Scientist: The target is a tetratricopeptide repeat protein from Streptomycetaceae: MPDLANALNNLSVRLGDAGRGEEALTAAQEAVAIRRTLAEANPNLFGTALQQSLVTAARLEGLDL

The starting antibody Fv, numbered sequentially along each chain, is: VH: QVQLVQSGAEVKKPGSSVKVSCKASGGDLNRAIYSWVRQAPGQGLEWMGGILPIYDYTNYAQKFQGRVTITADESTSTAYMELSSLRSEDTAVYYCARTYREDYSNRWAPSEGMAIWGQGTTVTVSS VL: QSALTQPASVSASPGQSITISCTGTSSDVGNLDSVSWYQQHPGKAPKLLIFDVSKRPSGVSHRFSGSKSGNTASLTISGLQAEDEADYYCASRVGLAGYVFGTGTKVTVL

A model of the two together, with the target as the first chain:
């Protein structure tokens, strides 16, 4: 599951760069969901990764970060 | 523009809990990060924790971990901070604050930090 | 968490310029987010003066400017006025939704 979350996060960035915003957001939100579960079980190992996916998803939504 | 209106002053006994509300009017609660910041009499500002409500993501200062709970209720556009096991040292003014972005055309531009502040809520802890 | 270090007080006469420093470790300043500065008058909520090291929100006077060099951020107030007498705080972003404040600086206008 960590490898899937890494792939989804990388895909979201590439889709965003290609102007495919809705697909990018979907991929980022899937990465967030997986990384949230991982970070709940092991926050030291996956906490930074979760934050990265949250930032990506929030930026794709245009939120006030 | 968004305004933050906090609940009224509270007097509490040691060992009890307090829950302060912060209602966001004129904006979408899910758009921003909300922080709770306190200030004891004559002291500096102390960040307690923050929440990104849309993803239910919270971050707490280590000092308050285990005693503070920050939540948000989207249906009422209200953020909450609850502090348990109160001590006299918790006597302070408690502020909520949120981030703000003026330019939505650039998703990668930074927001304006803690740009919008509530009026503060005085919590007094005494026997 | 560690606070960012600021001088306890700074004073100057009207019309002069002052600079307030904000120093931390590399983990406290220049990490994932940029430094912001807040002004607080007695009995009032803080007001954002500077974000992202050097940017001013709409409505903030050009007399306020910010900079950063290494592990130190600076707020400069030029053309000091009586209303600038207040407490000033820096803050740095720590991860998502996290902040750390500086120790605060009391500015006195003589």
């Amino acid at each position: 599951m960590p490898d899937l979350a890494n792939a989804l996060n990388n895909l979201s960035v590439r889709l965003g760069d290609a102007g495919r915003g809705e697909e990018a957001l979907t991929a980022a939100q899937e990465a967030v969901a997986i990384r949230r579960t991982l970070a709940e079980a092991n926050p030291n190992l996956f906490g930074t990764a979760l934050q990265q996916s949250l930032v990506t998803a929030a930026r794709l939504e245009g939120l006030d970060l | 523009q968004v305004q933050l209106v906090q609940s009224g002053a509270e007097v509490k006994k040691p060992g009890s809990s307090v829950k302060v509300s912060c209602k966001a009017s004129g904006g979408d609660l899910n758009r921003a990060i909300y922080s709770w910041v306190r200030q004891a009499p004559g002291q500096g500002l102390e960040w307690m924790g923050g929440i990104l409500p849309i993803y239910d993501y919270t971050n707490y200062a280590q000092k308050f971990q285990g005693r503070v709970t920050i939540t948000a209720d989207e249906s009422t556009s209200t953020a909450y901070m609850e502090l348990s096991s109160l001590r006299s040292e918790d006597t302070a003014v408690y502020y909520c604050a949120r981030t703000y972005r003026e330019d939505y055309s650039n998703r990668w531009a930074p927001s304006e930090g803690m740009a919008i502040w509530g009026q503060g809520t005085t919590v007094t802890v005494s026997s | 968490q560690s606070a960012l270090t600021q001088p306890a007080s700074v004073s100057a006469s009207p019309g002069q310029s002052i600079t307030i420093s904000c120093t931390g470790t590399s983990s406290d300043v220049g990490n994932l987010d940029s430094v912001s500065w807040y002004q607080q008058h007695p009995g009032k909520a803080p007001k954002l003066l500077i974000f992202d090291v050097s940017k001013r929100p709409s409505g903030v006077s050009h007399r306020f400017s910010g900079s950063k060099s290494g592990n130190t951020a600076s707020l400069t107030i030029s053309g000091l006025q009586a209303e600038d007498e207040a407490d000033y705080y820096c803050a740095s972003r720590v991860g998502l939704a996290g902040y750390v404040f500086g120790t605060g600086t009391k500015v006195t206008v003589l």

All structures and binding effects here are computed, and none has been checked by experiment.

The first trial pairs VH Thr99Val with Arg101Asn in CDR-H3. What happens?

Colleague: Thr99 hydrogen-bonds to the backbone of target Asp64, and Arg101 to that of target Leu63. The predicted effect is negative, and no reliable binding pose emerges. Losing those bonds may be responsible, though the edits cannot be separated. The starting design remains the template, the best so far.

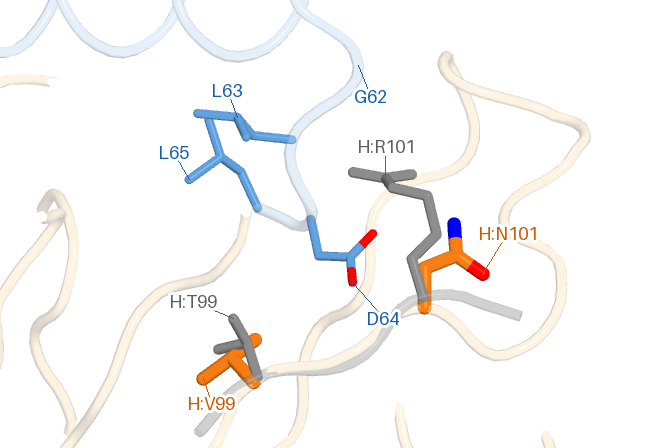
VH Thr99Val and Arg101Asn beside target Gly62 to Leu65, with old side chains gray, new ones orange and target residues blue. Throughout, dashed lines are the polar contacts of just the one model drawn; a bond that most other predictions lack is treated as absent in the text.

Scientist: What about VH Arg31Met with Arg101Gly?

Colleague: Arg31, in CDR-H1, forms a salt bridge with target Asp64, which Arg101 also rests against. The pair is predicted to be very damaging, leaving the antibody's placement uncertain. Removing positive charge around that aspartate is a plausible cause.

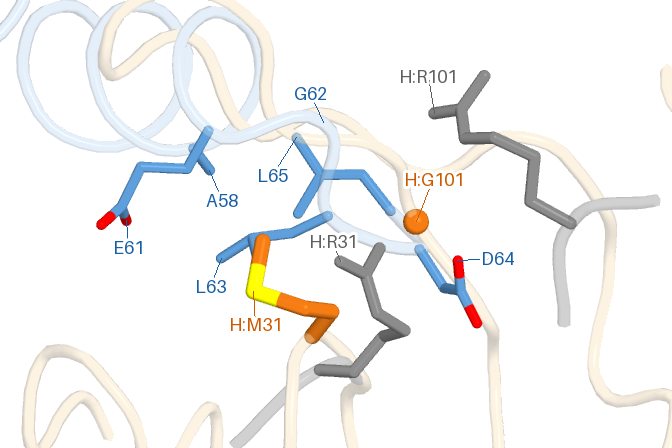
VH Arg31Met and Arg101Gly, overlaid on the earlier pose, near target Glu61 to Leu65.

Scientist: And VH Thr99Asn with Glu112Leu?

Colleague: Thr99 lies against target Asp64 and Leu65, while Glu112, also in CDR-H3, has no lasting target contact. The modelled interaction gets stronger, and both edits enter the template. Asn99 hydrogen-bonds to the backbone of target Leu65, and VH Ile33 gains a backbone bond with target Asp64. Leu112 makes no steady contact, but removing a negative charge may suit this acidic site. Either edit could be responsible.

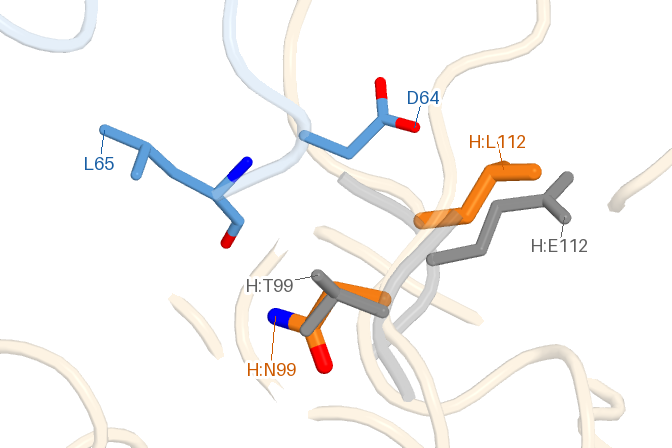
VH Thr99Asn and Glu112Leu with target Asp64 and Leu65.

Scientist: How do VH Arg31His and Ile33Pro fare?

Colleague: Both original CDR-H1 residues bond backbone to backbone with target Asp64. The variant is a poorer predicted binder. The pose shifts, both bonds disappear, and VH Arg98 loses its salt bridge to Asp64. His31 only grazes target Leu63, while Pro33 rests against Leu63 and Leu65. Proline lacks a backbone NH, which could disrupt the pairing, although histidine may contribute too.

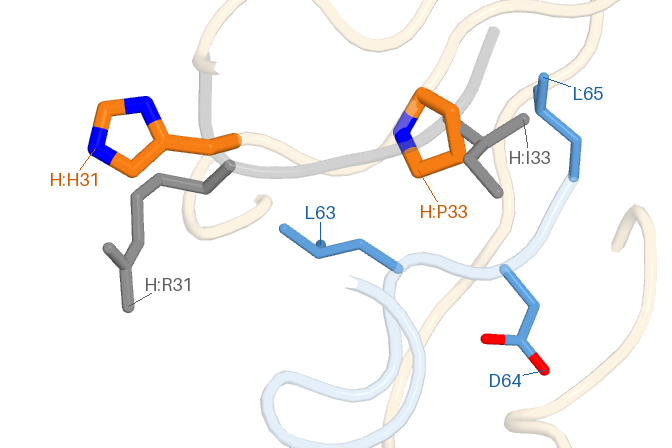
VH Arg31His and Ile33Pro near target Leu63 to Leu65, with the old binder overlaid on the new pose.

Scientist: What about VH Ile33Ala with Trp108His?

Colleague: Ile33 sits against target Leu65, and Trp108, in CDR-H3, against target Arg59 and Leu60. Together the edits are expected to hurt badly, and no dependable pose results. Both side chains shrink, so lost hydrophobic packing is a likely explanation.

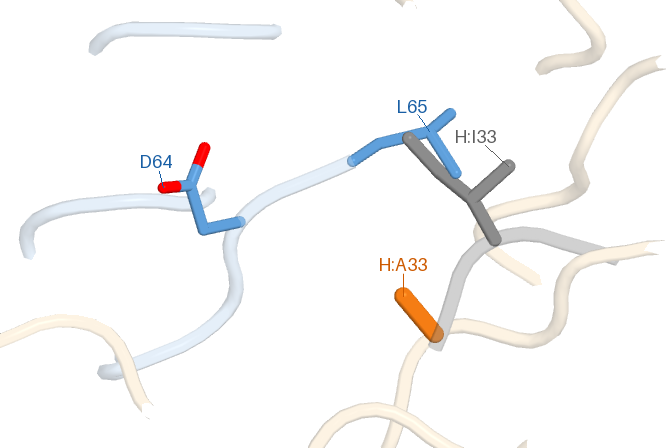
VH Ile33Ala beside target Asp64 and Leu65.

Scientist: What does VH Tyr100Phe do?

Colleague: Tyr100, in CDR-H3, just brushes target Asp64. The edit is predicted to be tolerated, with no clear gain, so the template stays. Phenylalanine makes the same glancing contact, suggesting the hydroxyl matters little.

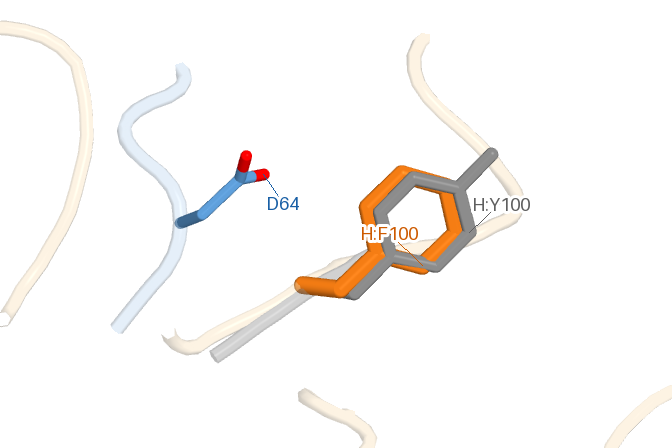
VH Tyr100Phe beside target Asp64.

Scientist: And VH Asp28Ser?

Colleague: Asp28, in CDR-H1, has no persistent contact with the target. The modelled interaction gets weaker. Serine makes none either, but VH Arg101 loses its packing and salt bridge with target Asp64. The effect seems indirect, and the contacts at position 28 do not explain it.

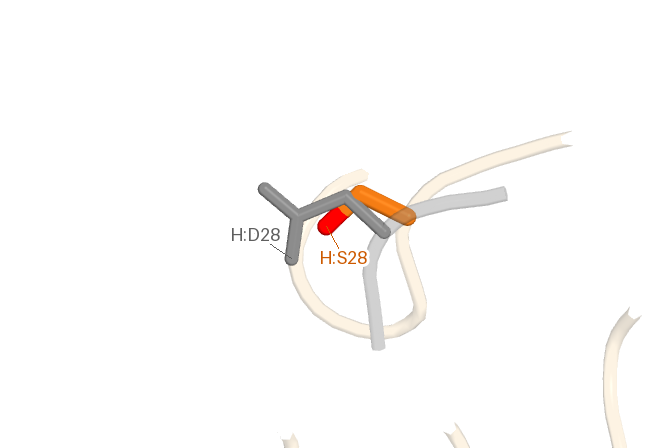
VH Asp28Ser, with no target residue close enough to draw.

Scientist: What happens with VL Leu96Gln?

Colleague: This CDR-L3 leucine lies against helical Leu54 and Val55 of the target, and its backbone bonds to target Gln51. The predicted effect is strongly negative, and the complex has no convincing pose. A polar amide probably suits that hydrophobic patch poorly.

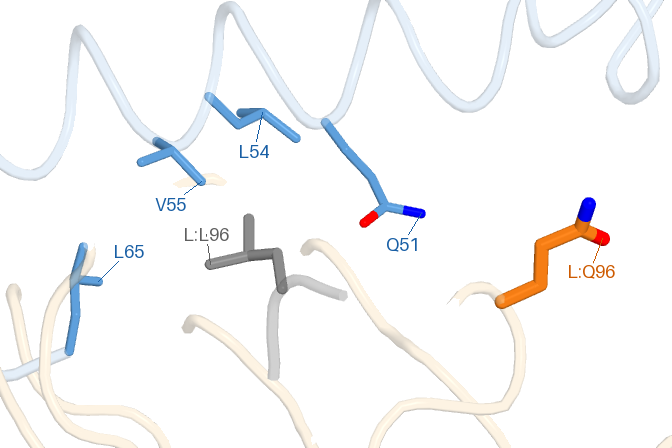
VL Leu96Gln, overlaid on the earlier pose, with target Gln51, Leu54, Val55 and Leu65.

Scientist: How about VH Tyr104Lys?

Colleague: Tyr104, in CDR-H3, touches and hydrogen-bonds to target Asp64. The edit is predicted to be advantageous and joins the template. Lysine forms a salt bridge with that aspartate, and VH Ala32 now rests against it too. A positive charge likely complements the carboxylate better than a neutral hydroxyl.

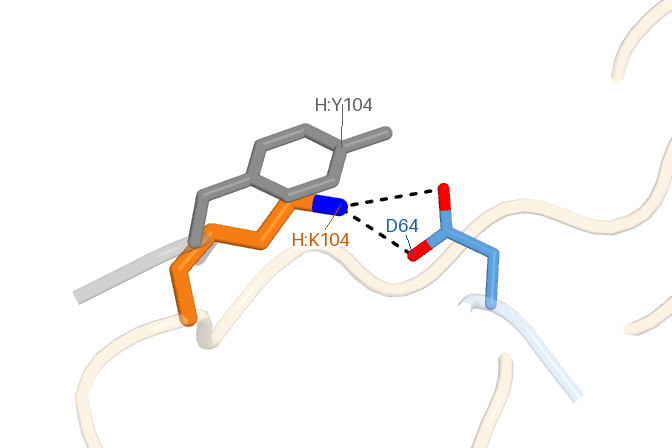
VH Tyr104Lys beside target Asp64.

Scientist: And VH Ala32Met?

Colleague: That is the CDR-H1 alanine now touching target Asp64. The variant is a much poorer predicted binder, with no trustworthy pose. There may be too little room for methionine where both neighbours pair with the target's backbone.

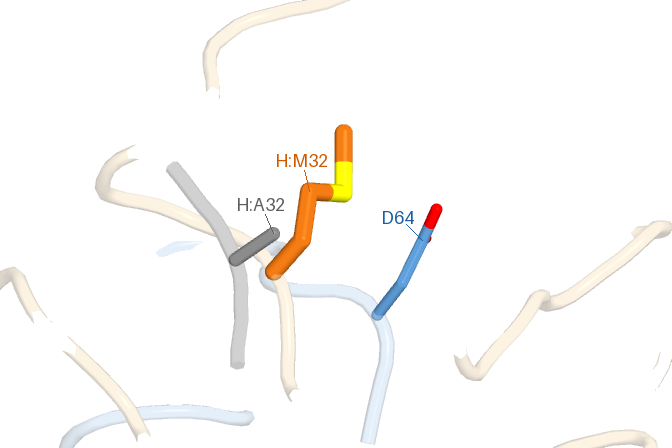
VH Ala32Met beside target Asp64.

Scientist: What comes of VH Asp56Val with Arg101His?

Colleague: Asp56, in CDR-H2, skims target Arg36, while Arg101 hydrogen-bonds to the backbone of target Gly62 and Leu63. The modelled interaction gets much weaker, and the new contacts cannot be assigned reliably. Histidine lacks arginine's reach and dependable charge, which may matter, but none of these trials changes Arg101 alone.

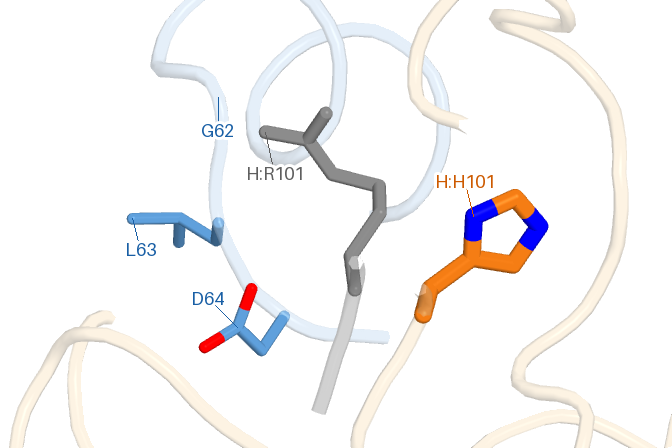
VH Arg101His, overlaid on the earlier pose, near target Gly62, Leu63 and Asp64.

Scientist: What does VH Ile54Arg do?

Colleague: Ile54, in CDR-H2, only lightly meets target Glu61 and Leu63. The edit is expected to help and is carried forward in the template. Arginine makes a salt bridge with Glu61 and lies against Leu63, while VH Tyr55 gains packing against that glutamate. A long side chain with a charged tip apparently serves both the acidic and the hydrophobic neighbour.

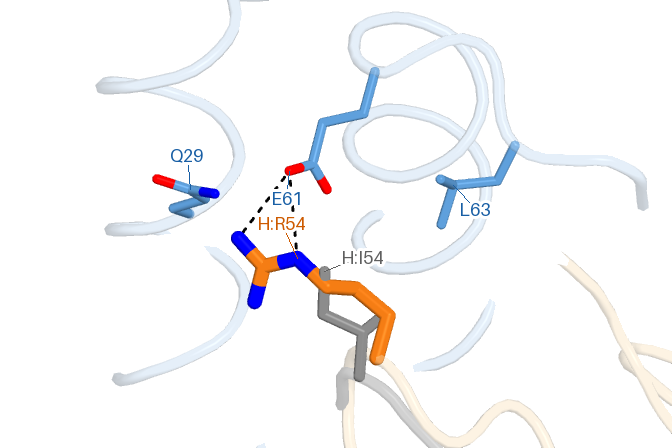
VH Ile54Arg with target Gln29, Glu61 and Leu63.

Scientist: And VH Tyr100Phe with Pro110Gly?

Colleague: Tyr100 still grazes target Asp64, and Pro110, also in CDR-H3, has no stable contact. The predicted effect is neutral, so the template stands. The Gly110 backbone bonds to target Arg59, and VH Leu112 reaches target Asp64 and Leu65. However, VH Lys104 loses its salt bridge and VH Arg101 its bond to target Leu63. Gains and losses may cancel.

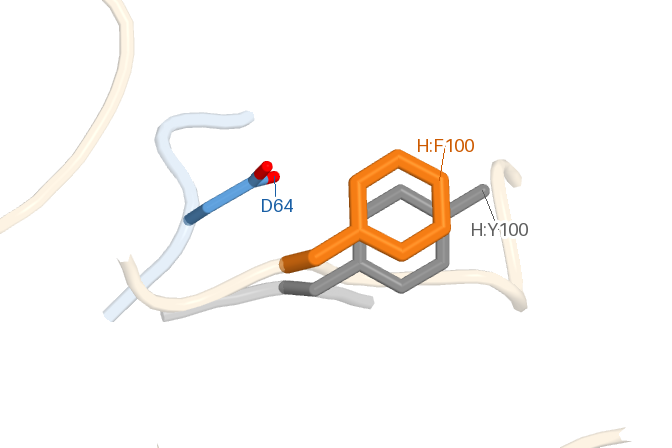
VH Tyr100Phe near target Asp64.

Scientist: How does VH Tyr55Phe fare?

Colleague: This CDR-H2 tyrosine lies against target Leu54 and Ala57 and hydrogen-bonds to target Gln29 and Glu61. The edit is predicted to be damaging. Phenylalanine keeps the hydrophobic contacts and a backbone bond to target Arg36 but loses the side-chain hydrogen bonds, so this hydroxyl appears useful.

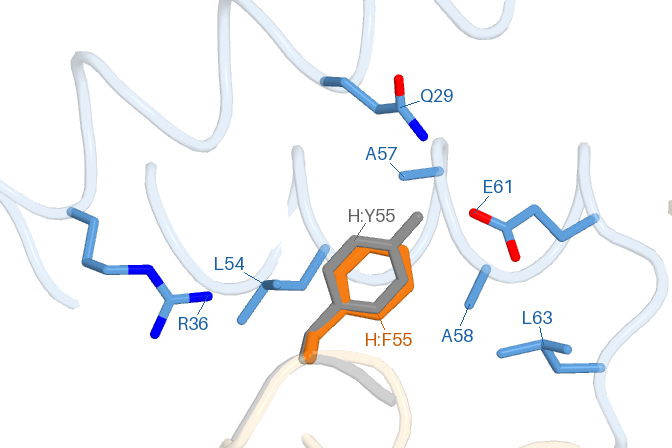
VH Tyr55Phe with target Gln29, Arg36, Leu54, Ala57 and Glu61.

Scientist: What about VH Pro110Gly alone?

Colleague: The proline has no steady hold on the target. Predicted binding is essentially unchanged, and the edit is not kept. Glycine only brushes target Arg59. Again VH Leu112 gains packing while VH Lys104 loses its salt bridge, suggesting that a more flexible loop merely trades contacts.

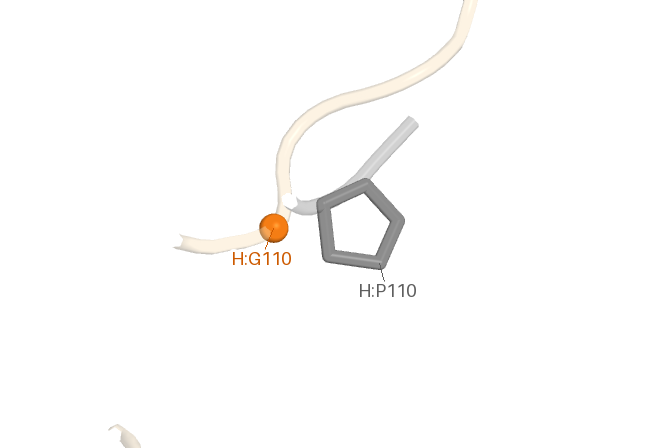
VH Pro110Gly, with no target residue near enough to show.

Scientist: And VH Tyr100Phe alone on this template?

Colleague: Tyr100 remains at the fringe of target Asp64. The edit is again predicted to be tolerated without benefit, and the template keeps tyrosine. Phenylalanine touches just as lightly, consistent with a dispensable hydroxyl.

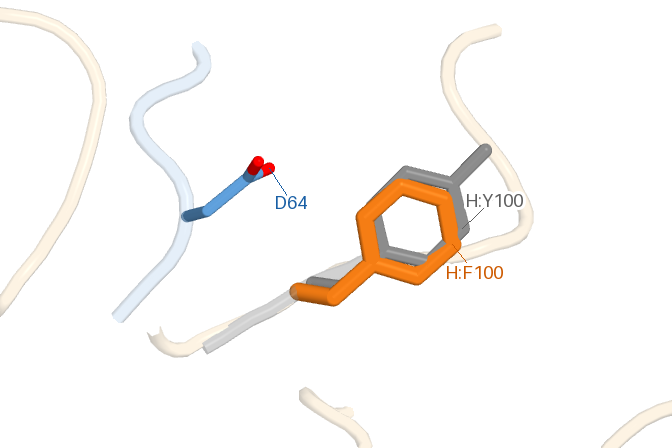
VH Tyr100Phe next to target Asp64.

Scientist: Which design comes out best overall?

Colleague: The one carrying VH Ile54Arg, Thr99Asn, Tyr104Lys and Glu112Leu, with VL unchanged. It is a far better predicted binder than the start, with a confidently modelled interface: VH: QVQLVQSGAEVKKPGSSVKVSCKASGGDLNRAIYSWVRQAPGQGLEWMGGILPRYDYTNYAQKFQGRVTITADESTSTAYMELSSLRSEDTAVYYCARNYREDKSNRWAPSLGMAIWGQGTTVTVSS VL: QSALTQPASVSASPGQSITISCTGTSSDVGNLDSVSWYQQHPGKAPKLLIFDVSKRPSGVSHRFSGSKSGNTASLTISGLQAEDEADYYCASRVGLAGYVFGTGTKVTVL

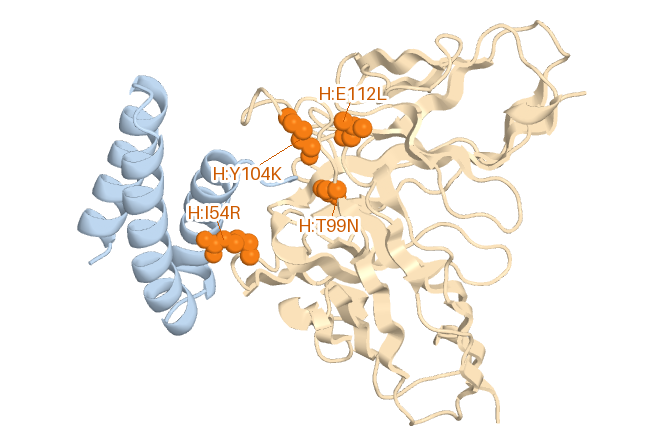
The whole final complex, with the target pale blue, the binder pale orange and side chains that differ from the start as orange spheres.

Scientist: So what does this target want from a binder?

Colleague: The predictions favor positive charge and hydrogen bonding around the target's end, Glu61 to Leu65. VH Arg98, Arg101 and Lys104 pair with target Asp64, and VH Arg54 with target Glu61. VH Arg31, Ile33 and Asn99 hold that segment's backbone, with room apparently for only a small residue at VH 32. Along the target's helices, the predictions favor hydrophobic VL Leu96 against Leu54, and VH Tyr55 with its hydroxyl reaching Gln29 and Glu61.

They argue against bulk at VH 32, a polar side chain at VL 96, losing the hydroxyl at VH 55 and, for unclear reasons, serine at VH 28. Replacing VH Arg31, Ile33, Arg101 or Trp108 also looks unfavorable, though that evidence comes only from paired edits.